The binder covers a compact surface on its target: one exposed strand, one face of a neighbouring helix, and the loops beside them. The target is an antibiotic biosynthesis monooxygenase family protein from Actinoalloteichus, and the sequence shown may be one domain of it. Every structure and every ranking below is computed; nothing has been measured.

Target sequence: MSGPIHVLLFRTHPDPDEVARAYRQVSAELRGQPGMLADELLRSVSEPDEYLLSSRWESLDALRSWQRGEQHDRVPPSLRVPSDRPLAGGYGLYQPVRAG

Starting binder, a 77-residue minibinder: SRLLDILYKFARAFDYTVTAELPGEEDRGFPWEKAIDAVDEDGERIRLDAMKTEDGIIIVMLMYLDDPNNYTLYLLE

This is the structural model for those sequences.
């Protein structure tokens, strides 16, 4: 298994400005990781408190360093609350937050 | 099977100890085809599920059994 891996995390938070701030911090740390190819924060179109954190990694080995690294503990609290209804409607229409 | 091999690769990569192999079953709207139960180094109980989409994408779900909303999806091309 040597190809790219996409990682999807579903989170819920009521304050979009806090989510955006927290994500900028996480994104800065992700971009410092070897083998991290891209990251994006997406917001549900239909459920305004629902977010999708997307990242793409060149391999499972690259992802392992982040999964087990001390930098994993730097995720702000506002991005730690798992959604209890991700894709409950059977659809995944999401829009980028802070495109680019 | 290929799906099971992928699940073992995830377990090795994340240092999980596999405790059981299971047939997949539908969960969260996904028709999972293979699964393993495992424990992480802190003793947390984990389930890894795998399926292949009609477009050939392999999806792996990592879920904490004691906190099932705490899950991550991995998409492999």
């Amino acid at each position: 298994m040597s190809g790219p891996i996409h990682v999807l995390l579903f989170r819920t938070h009521p304050d979009p400005d806090e989510v955006a701030r927290a994500y900028r911090q996480v994104s800065a740390e992700l971009r410092g990781q070897p083998g991290m190819l891209a990251d994006e924060l997406l917001r549900s179109v239909s459920e305004p408190d629902e977010y999708l954190l997307s990242s793409r990694w060149e391999s499972l080995d690259a992802l392992r360093s982040w999964q087990r690294g001390e930098q994993h503990d730097r995720v702000p609290p506002s991005l730690r609350v798992p959604s209890d209804r991700p894709l409950a409607g059977g659809y995944g229409l999401y829009q980028p937050v802070r495109a680019g | 099977s290929r799906l099971l091999d992928i699940l073992y690769k995830f377990a090795r990569a994340f240092d999980y100890t596999v405790t059981a192999e299971l047939p997949g079953e539908e969960d969260r709207g996904f028709p999972w085809e293979k699964a393993i139960d495992a424990v992480d180094e802190d003793g947390e109980r984990i389930r890894l599920d795998a399926m292949k989409t009609e477009d050939g994408i392999i999806i792996v779900m990592l879920m904490y059994l004691d906190d099932p909303n705490n899950y991550t999806l991995y998409l492999l091309e």

The target's strand runs from Ile5 to Phe10, and its helix offers Leu60, Leu63, Arg64, Gln67 and Arg68. Met1 and the loop from Pro82 to Leu87 complete the site. The binder answers with its first helix, which lies over Met1 and the target's helix, and its last strand, which pairs with the target's strand through backbone hydrogen bonds at Leu73 and Leu75. The starting binder is the first parent sequence. A mutant replaces it only by ranking better.

What does the mutation F30M do? Phe30 sits in a binder loop and only grazes the target's Leu87.

Result: Predicted binding is unchanged, so the parent sequence stays. Met30 rests more firmly against the target's Leu87, while the binder's Tyr71 loses its contact with the target's Pro86. One greasy side chain has replaced another, which may be why little changes.

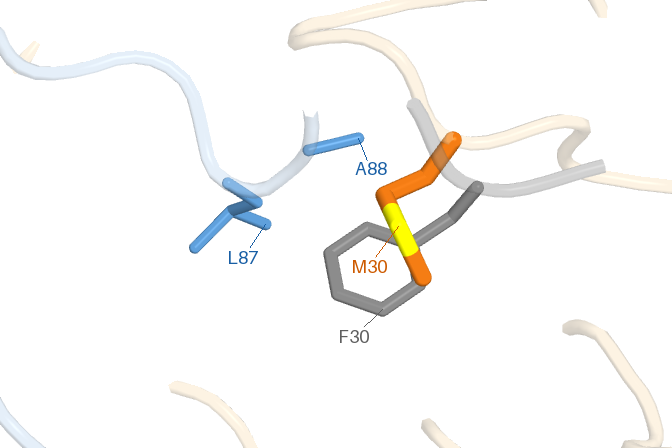
Close-up of F30M, with the old side chain in gray, the new one in orange and the target's Leu87 and Ala88 in blue. Each close-up shows one of several predicted models, with close polar atoms joined by dashes; some don't hold up in repeat predictions, and the text doesn't count them.

What follows from E41F? Glu41 is a binder loop residue lying at the edge of the interface, with only slight contact to the target's Arg68.

Result: The mutant ranks far worse and is dropped. The model finds no dependable placement for it, so there are no new contacts to read. A likely factor is the loss of a negative charge near the positive Arg68, replaced by a ring that cannot offer one.

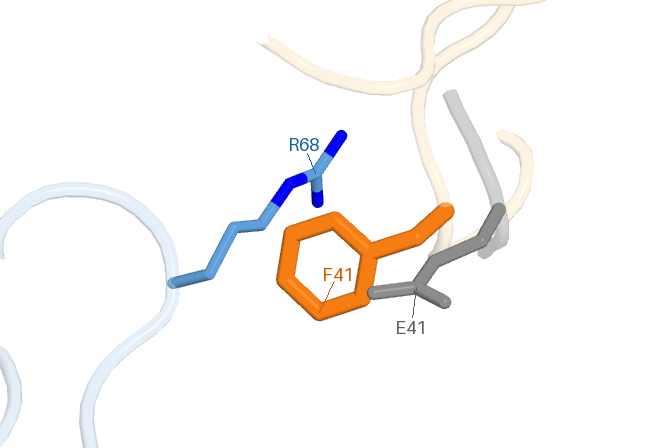
Close-up of E41F, with the mutant laid onto the earlier design's pose and the target's Arg68 drawn.

How does a triple mutant fare with A13E, F14I and N69Q? On the binder's first helix, Ala13 touches the target's Leu60, while Phe14 lies against Leu60, Arg64 and Gln67 and its backbone hydrogen-bonds to Arg68. Asn69, in a binder loop, contacts the target's Asp84.

Result: It ranks worse, and the parent sequence is kept. Glu13 hydrogen-bonds to the backbone of the target's Met1 but sits near the target's Asp61, a like charge that probably counts against it. Ile14 no longer reaches Gln67, and Gln69 still meets Asp84. The three mutations came together, so the loss cannot be assigned to one.

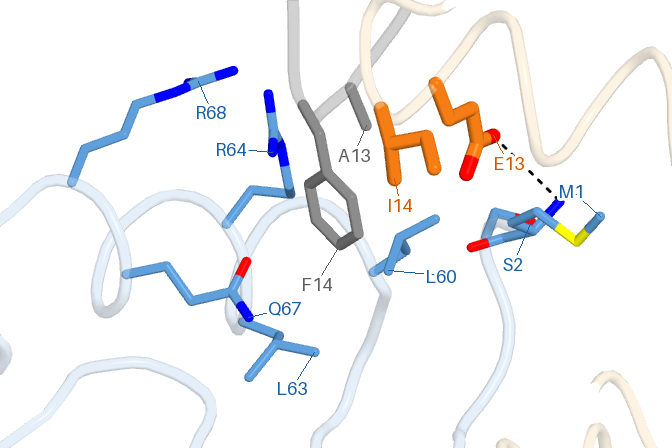
Close-up of A13E and F14I, with the target's Met1, Ser2, Leu60, Leu63, Arg64, Gln67 and Arg68 drawn.

What if the first helix takes two tyrosines, K9Y and F14Y? The binder's Lys9 touches the target's Met1. Phe14 has the contacts just described, with Leu60, Arg64 and Gln67.

Result: This mutant ranks better and becomes the parent sequence. Tyr9 lies against the target's Met1 and Leu60 and hydrogen-bonds to Met1's backbone. Tyr14 gives up Leu60 but keeps Arg64 and Gln67, adding a hydrogen bond to Gln67. Tyrosine's mix of ring and hydroxyl plausibly suits this partly polar surface, though the two contributions cannot be separated.

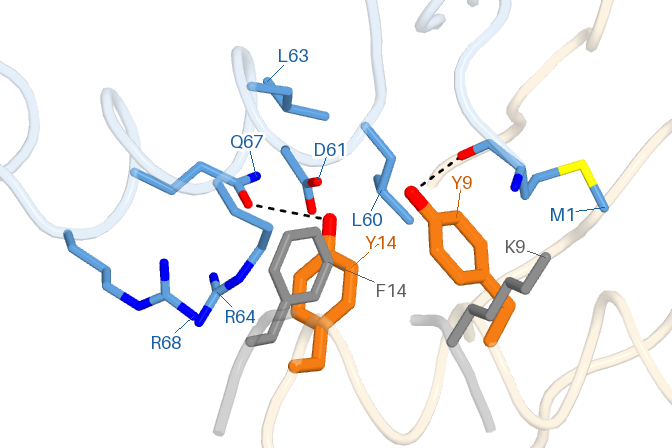
Close-up of K9Y and F14Y, with the target's Met1, Leu60, Asp61, Leu63, Arg64, Gln67 and Arg68 drawn.

Does F30M behave differently in this new background? The binder's loop residue Phe30 now rests squarely against the target's Leu87.

Result: The mutant ranks about the same, and the parent sequence is retained. Met30 makes only slight contact with the target's Leu87, the reverse of the shift seen before. Since the ranking holds either way, this contact probably carries little weight.

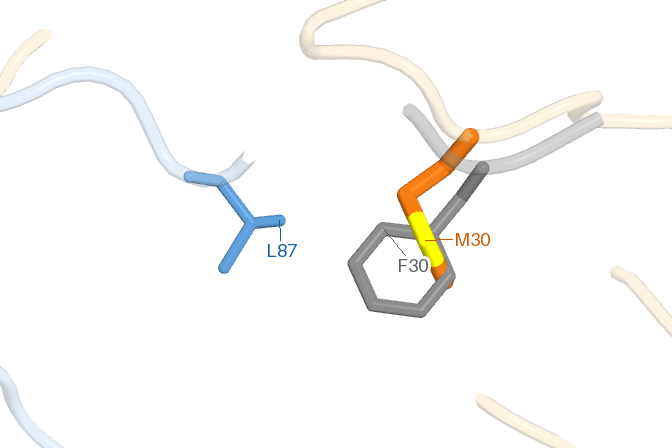
Close-up of F30M in the newer background, with the target's Leu87 drawn.

What does N69K do? The binder's Asn69 sits in the loop before the last strand, against the target's Ser83 and Asp84.

Result: A large predicted loss; the mutation is not carried forward. No reliable pose emerges. Lysine's positive charge might have been expected to suit the negative Asp84, so simple charge pairing does not explain the outcome, and the contacts offer no other reason.

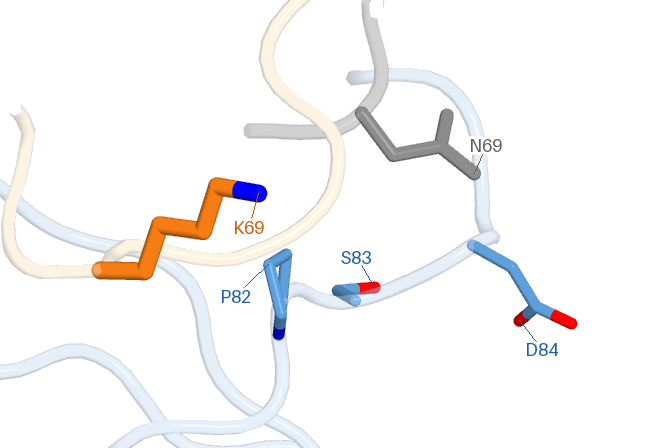
Close-up of N69K, with the mutant laid onto the earlier design's pose and the target's Pro82, Ser83 and Asp84 drawn.

Can the binder take Y14D together with F30K? Tyr14, on the first helix, contacts the target's Arg64 and Gln67 and hydrogen-bonds to Gln67. Phe30, in its loop, lies against the target's Leu87.

Result: Predicted binding is greatly reduced, and the parent sequence stands. The model cannot place the mutant with confidence. Asp14 has the opposite charge to Arg64 but lacks tyrosine's broad ring, which may matter more. The pair was tested together, so neither mutation can be blamed alone.

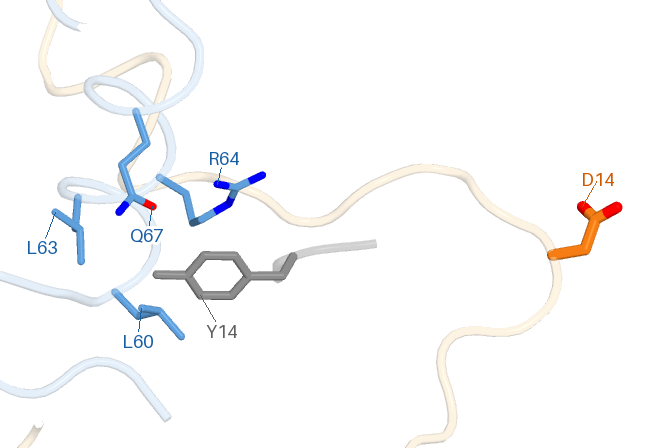
Close-up of Y14D, with the mutant laid onto the earlier design's pose and the target's Leu60, Leu63, Arg64 and Gln67 drawn.

What does a larger ring do in Y74W? Tyr74, on the binder's last strand, fits against the target's Ile5, Val7 and Leu63.

Result: The mutant is expected to be a far weaker binder, and it is set aside. Trp74 still meets Ile5 and Val7 but loses Leu63, and the binder's Asp15 loses its salt bridge with the target's Arg68. Tryptophan's extra bulk is the likely problem.

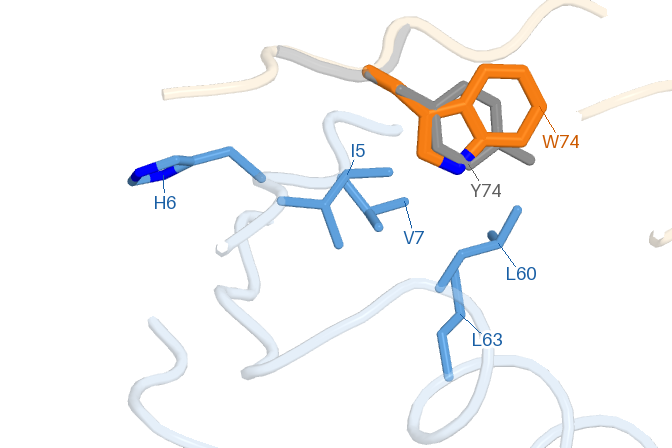
Close-up of Y74W, with the target's Ile5, His6, Val7, Leu60 and Leu63 drawn.

What happens with Y9R? The binder's Tyr9, on the first helix, touches the target's Met1 and Leu60 and hydrogen-bonds to Met1's backbone.

Result: It ranks far worse, leaving the parent sequence in place. No trustworthy pose is found. The starting binder had a lysine here, so positive charge alone is not a sufficient explanation, and the cause stays open.

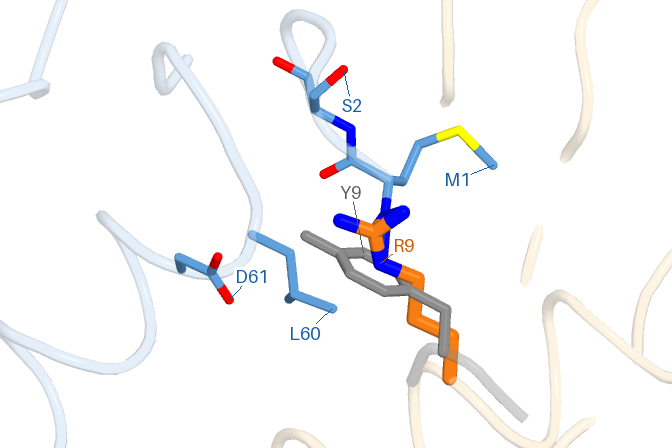
Close-up of Y9R, with the target's Met1, Ser2, Leu60 and Asp61 drawn.

Do branched side chains suit the last strand, as in T72V with L75I? The binder's Thr72 touches the target's Leu9. Leu75 touches Leu8, and its backbone pairs with that of the target's His6.

Result: No real change is predicted, so the parent sequence remains. Val72 keeps Leu9, and Ile75 keeps the backbone pairing but not the contact with Leu8. Both swaps are modest in size and leave the strand pairing intact, which may be why the ranking holds.

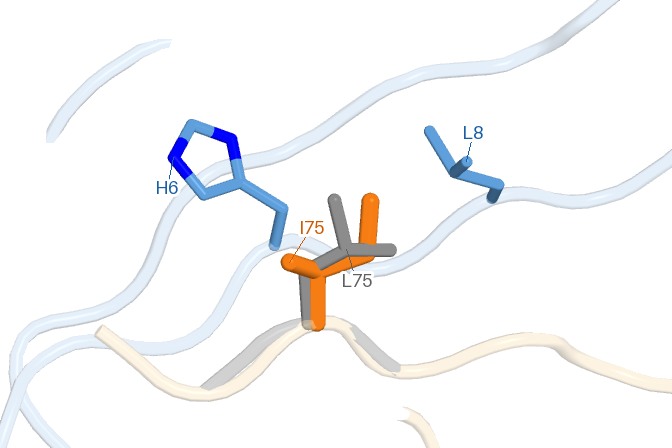
Close-up of L75I, with the target's His6 and Leu8 drawn.

Is there room for a ring in A13Y? The binder's Ala13 sits on the first helix against the target's Leu60, with its backbone hydrogen-bonded to Arg64 and Arg68.

Result: A large predicted loss, and the mutation is rejected. Tyr13 actually touches more, adding the target's Asp61 and Arg64 and a hydrogen bond to Asp61, but the backbone bond to Arg68 is gone. The side chain is probably too big for so close a spot.

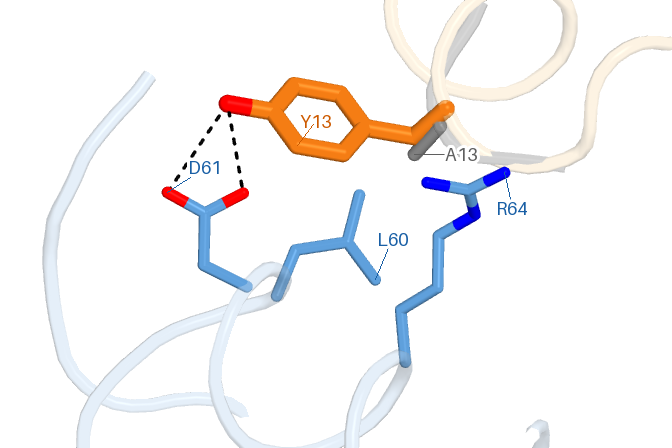
Close-up of A13Y, with the target's Leu60, Asp61 and Arg64 drawn.

What does I6Q change? Ile6, near the start of the binder's first helix, lies against the target's Met1.

Result: Predicted binding is far lower, and the parent sequence is kept. Gln6 leaves Met1 and makes only a faint contact with the target's Ser2. A polar side chain has replaced a greasy one beside a greasy neighbour, a likely part of the cause.

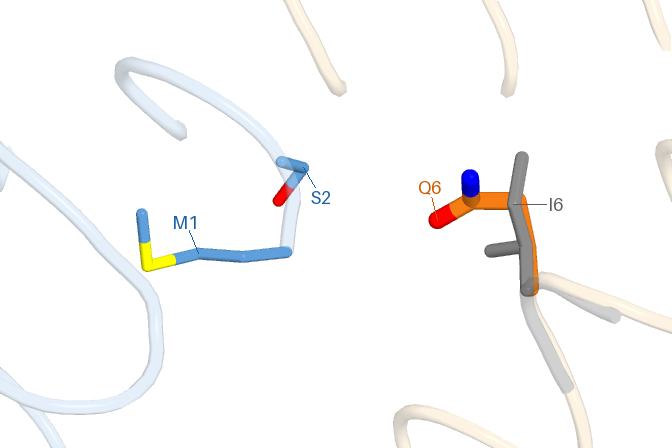
Close-up of I6Q, with the target's Met1 and Ser2 drawn.

How does Y9E fare alongside K52R? The binder's Tyr9 touches the target's Met1 and Leu60 and hydrogen-bonds to Met1's backbone. Lys52, on the binder's third strand, has no steady contact with the target.

Result: The mutant ranks about the same, so the parent sequence does not change. Glu9 only brushes Met1 and Leu60, and Arg52 still makes no steady contact. The binder's Phe10 gains Met1, which may offset what position 9 gives up.

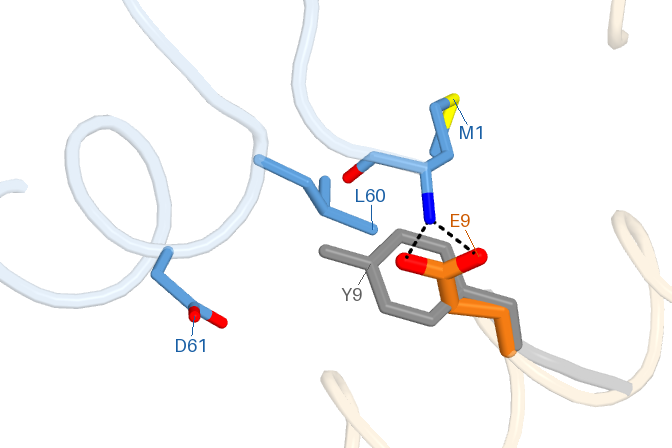
Close-up of Y9E, with the target's Met1, Leu60 and Asp61 drawn.

What comes of N70I with Y74R? The binder's Asn70, in the loop before the last strand, touches the target's Pro82. Tyr74 lies against the target's Ile5, Val7 and Leu63.

Result: It ranks far worse and goes no further. The model gives no dependable pose. Arg74 would put a positive charge among greasy target residues, a plausible cause, but N70I was present too and its share is unknown.

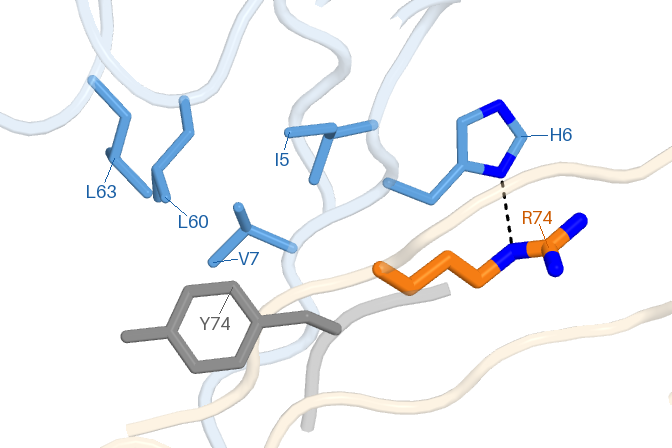
Close-up of Y74R, with the target's Ile5, His6, Val7, Leu60 and Leu63 drawn.

Can a histidine stand in the paired strand, as in L73H? The backbone of the binder's Leu73 hydrogen-bonds to that of the target's Leu8.

Result: The mutant is expected to be a much weaker binder, and the parent sequence stays. His73 keeps the backbone pairing, yet the backbone bond from the binder's Ala13 to the target's Arg68 disappears. Histidine is more polar than leucine, which probably suits this greasy strand poorly.

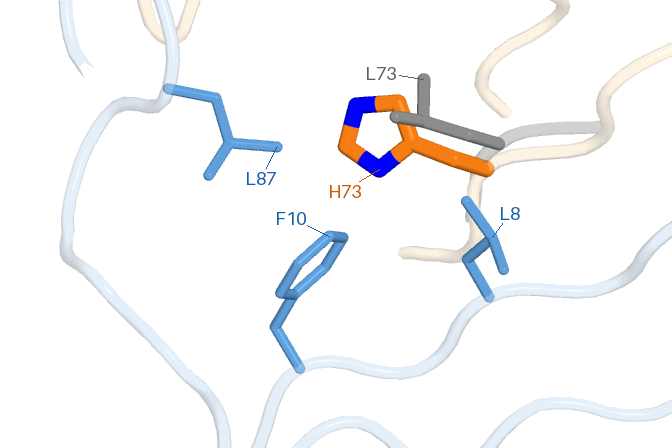
Close-up of L73H, with the target's Leu8, Phe10 and Leu87 drawn.

Can M61R matter from outside the interface? Met61 is on the binder's fourth strand and has no steady contact with the target.

Result: It brings a predicted gain and becomes the parent sequence. Arg61 makes no steady contact either, and the binder's Phe10 and Tyr74 both lose their touch on the target's Ile5. The contacts do not explain the improvement.

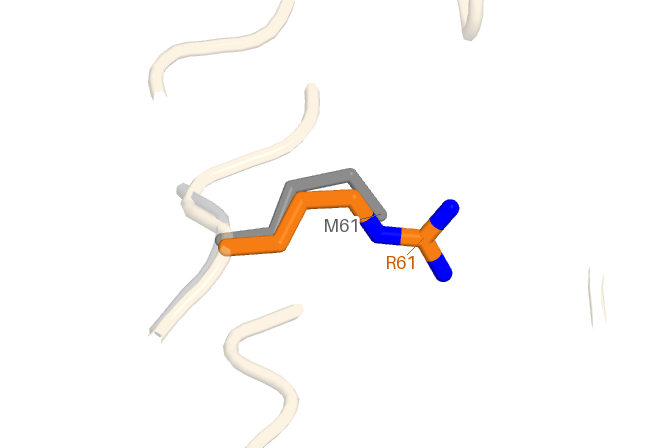
Close-up of M61R, where no target residue is close enough to be drawn.

What do Y9E, P31A and Y74F do together? The binder's Tyr9 touches the target's Met1 and Leu60, with hydrogen bonds to Met1's backbone and to Asp61. Pro31, in a loop, has no steady target contact. Tyr74 fits against the target's Val7 and Leu63.

Result: Predicted binding is improved, and this mutant is the new parent sequence. Glu9 keeps Met1 and the bond to its backbone, Ala31 still touches nothing steadily, and Phe74 holds both Val7 and Leu63. Losing a hydroxyl beside those greasy residues may help, but no single mutation can be credited.

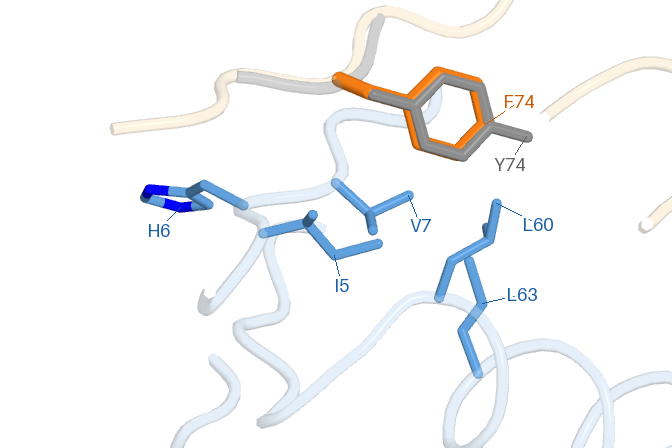
Close-up of Y74F, with the target's Ile5, His6, Val7, Leu60 and Leu63 drawn.

What does Y14R do? Tyr14, on the binder's first helix, contacts the target's Arg64 and Gln67 and hydrogen-bonds to Gln67.

Result: The mutant ranks far worse, and the parent sequence is unchanged. No convincing pose is found. Arginine would bring a positive charge close to the target's own Arg64 and Arg68, and repulsion is the likely trouble.

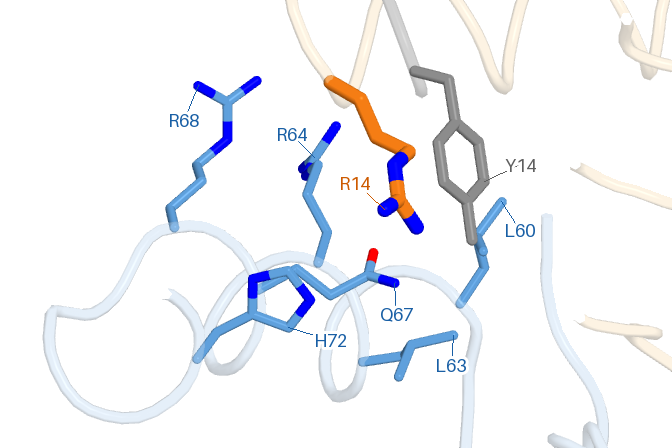
Close-up of Y14R, with the target's Leu60, Leu63, Arg64, Gln67, Arg68 and His72 drawn.

Can the binder absorb I6V, A13D and T72Q at once? Ile6 now only grazes the target's Met1. Ala13 touches Leu60, and its backbone bonds to Arg64 and Arg68. Thr72 touches Leu9.

Result: A large predicted loss, so the parent sequence is kept. Val6 and Gln72 hold the same contacts as before, and Asp13 keeps Leu60 and both backbone bonds. Asp13 does sit near the target's Asp61, and that like charge may hurt, but the three mutations are not separated.

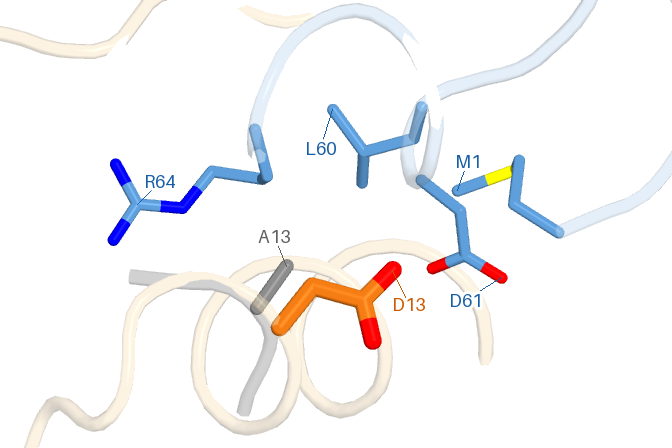
Close-up of A13D, with the target's Met1, Leu60, Asp61 and Arg64 drawn.

The best design overall is therefore the mutant that brought in Y9E, P31A and Y74F. Relative to the starting binder it carries K9E, F14Y, P31A, M61R and Y74F. It ranks far better than the start, and its interface is predicted with confidence.

Final binder: SRLLDILYEFARAYDYTVTAELPGEEDRGFAWEKAIDAVDEDGERIRLDAMKTEDGIIIVRLMYLDDPNNYTLFLLE

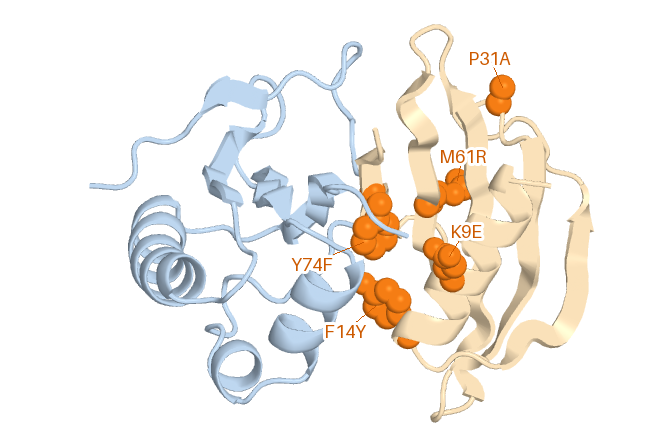
The whole final complex, with the target in pale blue, the binder in pale orange and the side chains that differ from the start as orange spheres.

What does this target want from a binder? The predictions favor a first helix that lies close to the target's helix and a last strand that pairs with the target's strand. On the helix, position 13 should stay small: tyrosine ranks far worse, and both acidic versions lose, though in company. Position 14 favors tyrosine over the target's Arg64 and Gln67, while arginine is to be avoided. Position 9 can hold tyrosine or glutamate, each able to bond to Met1's backbone, but not arginine. Position 6 should not become glutamine.

On the strand, position 74 needs a ring of moderate size against Val7 and Leu63. Phenylalanine appears in the best design, tryptophan ranks far worse, and arginine fails alongside another mutation. Leucine is favored over histidine at 73, whereas 72 and 75 accept a modest greasy swap. In the loops, keep Asn69 and avoid lysine there, keep Glu41 rather than phenylalanine, and treat position 30 as free to be phenylalanine or methionine. Finally, M61R shows that a residue without target contacts can still shift the prediction, so contacts alone are an incomplete guide.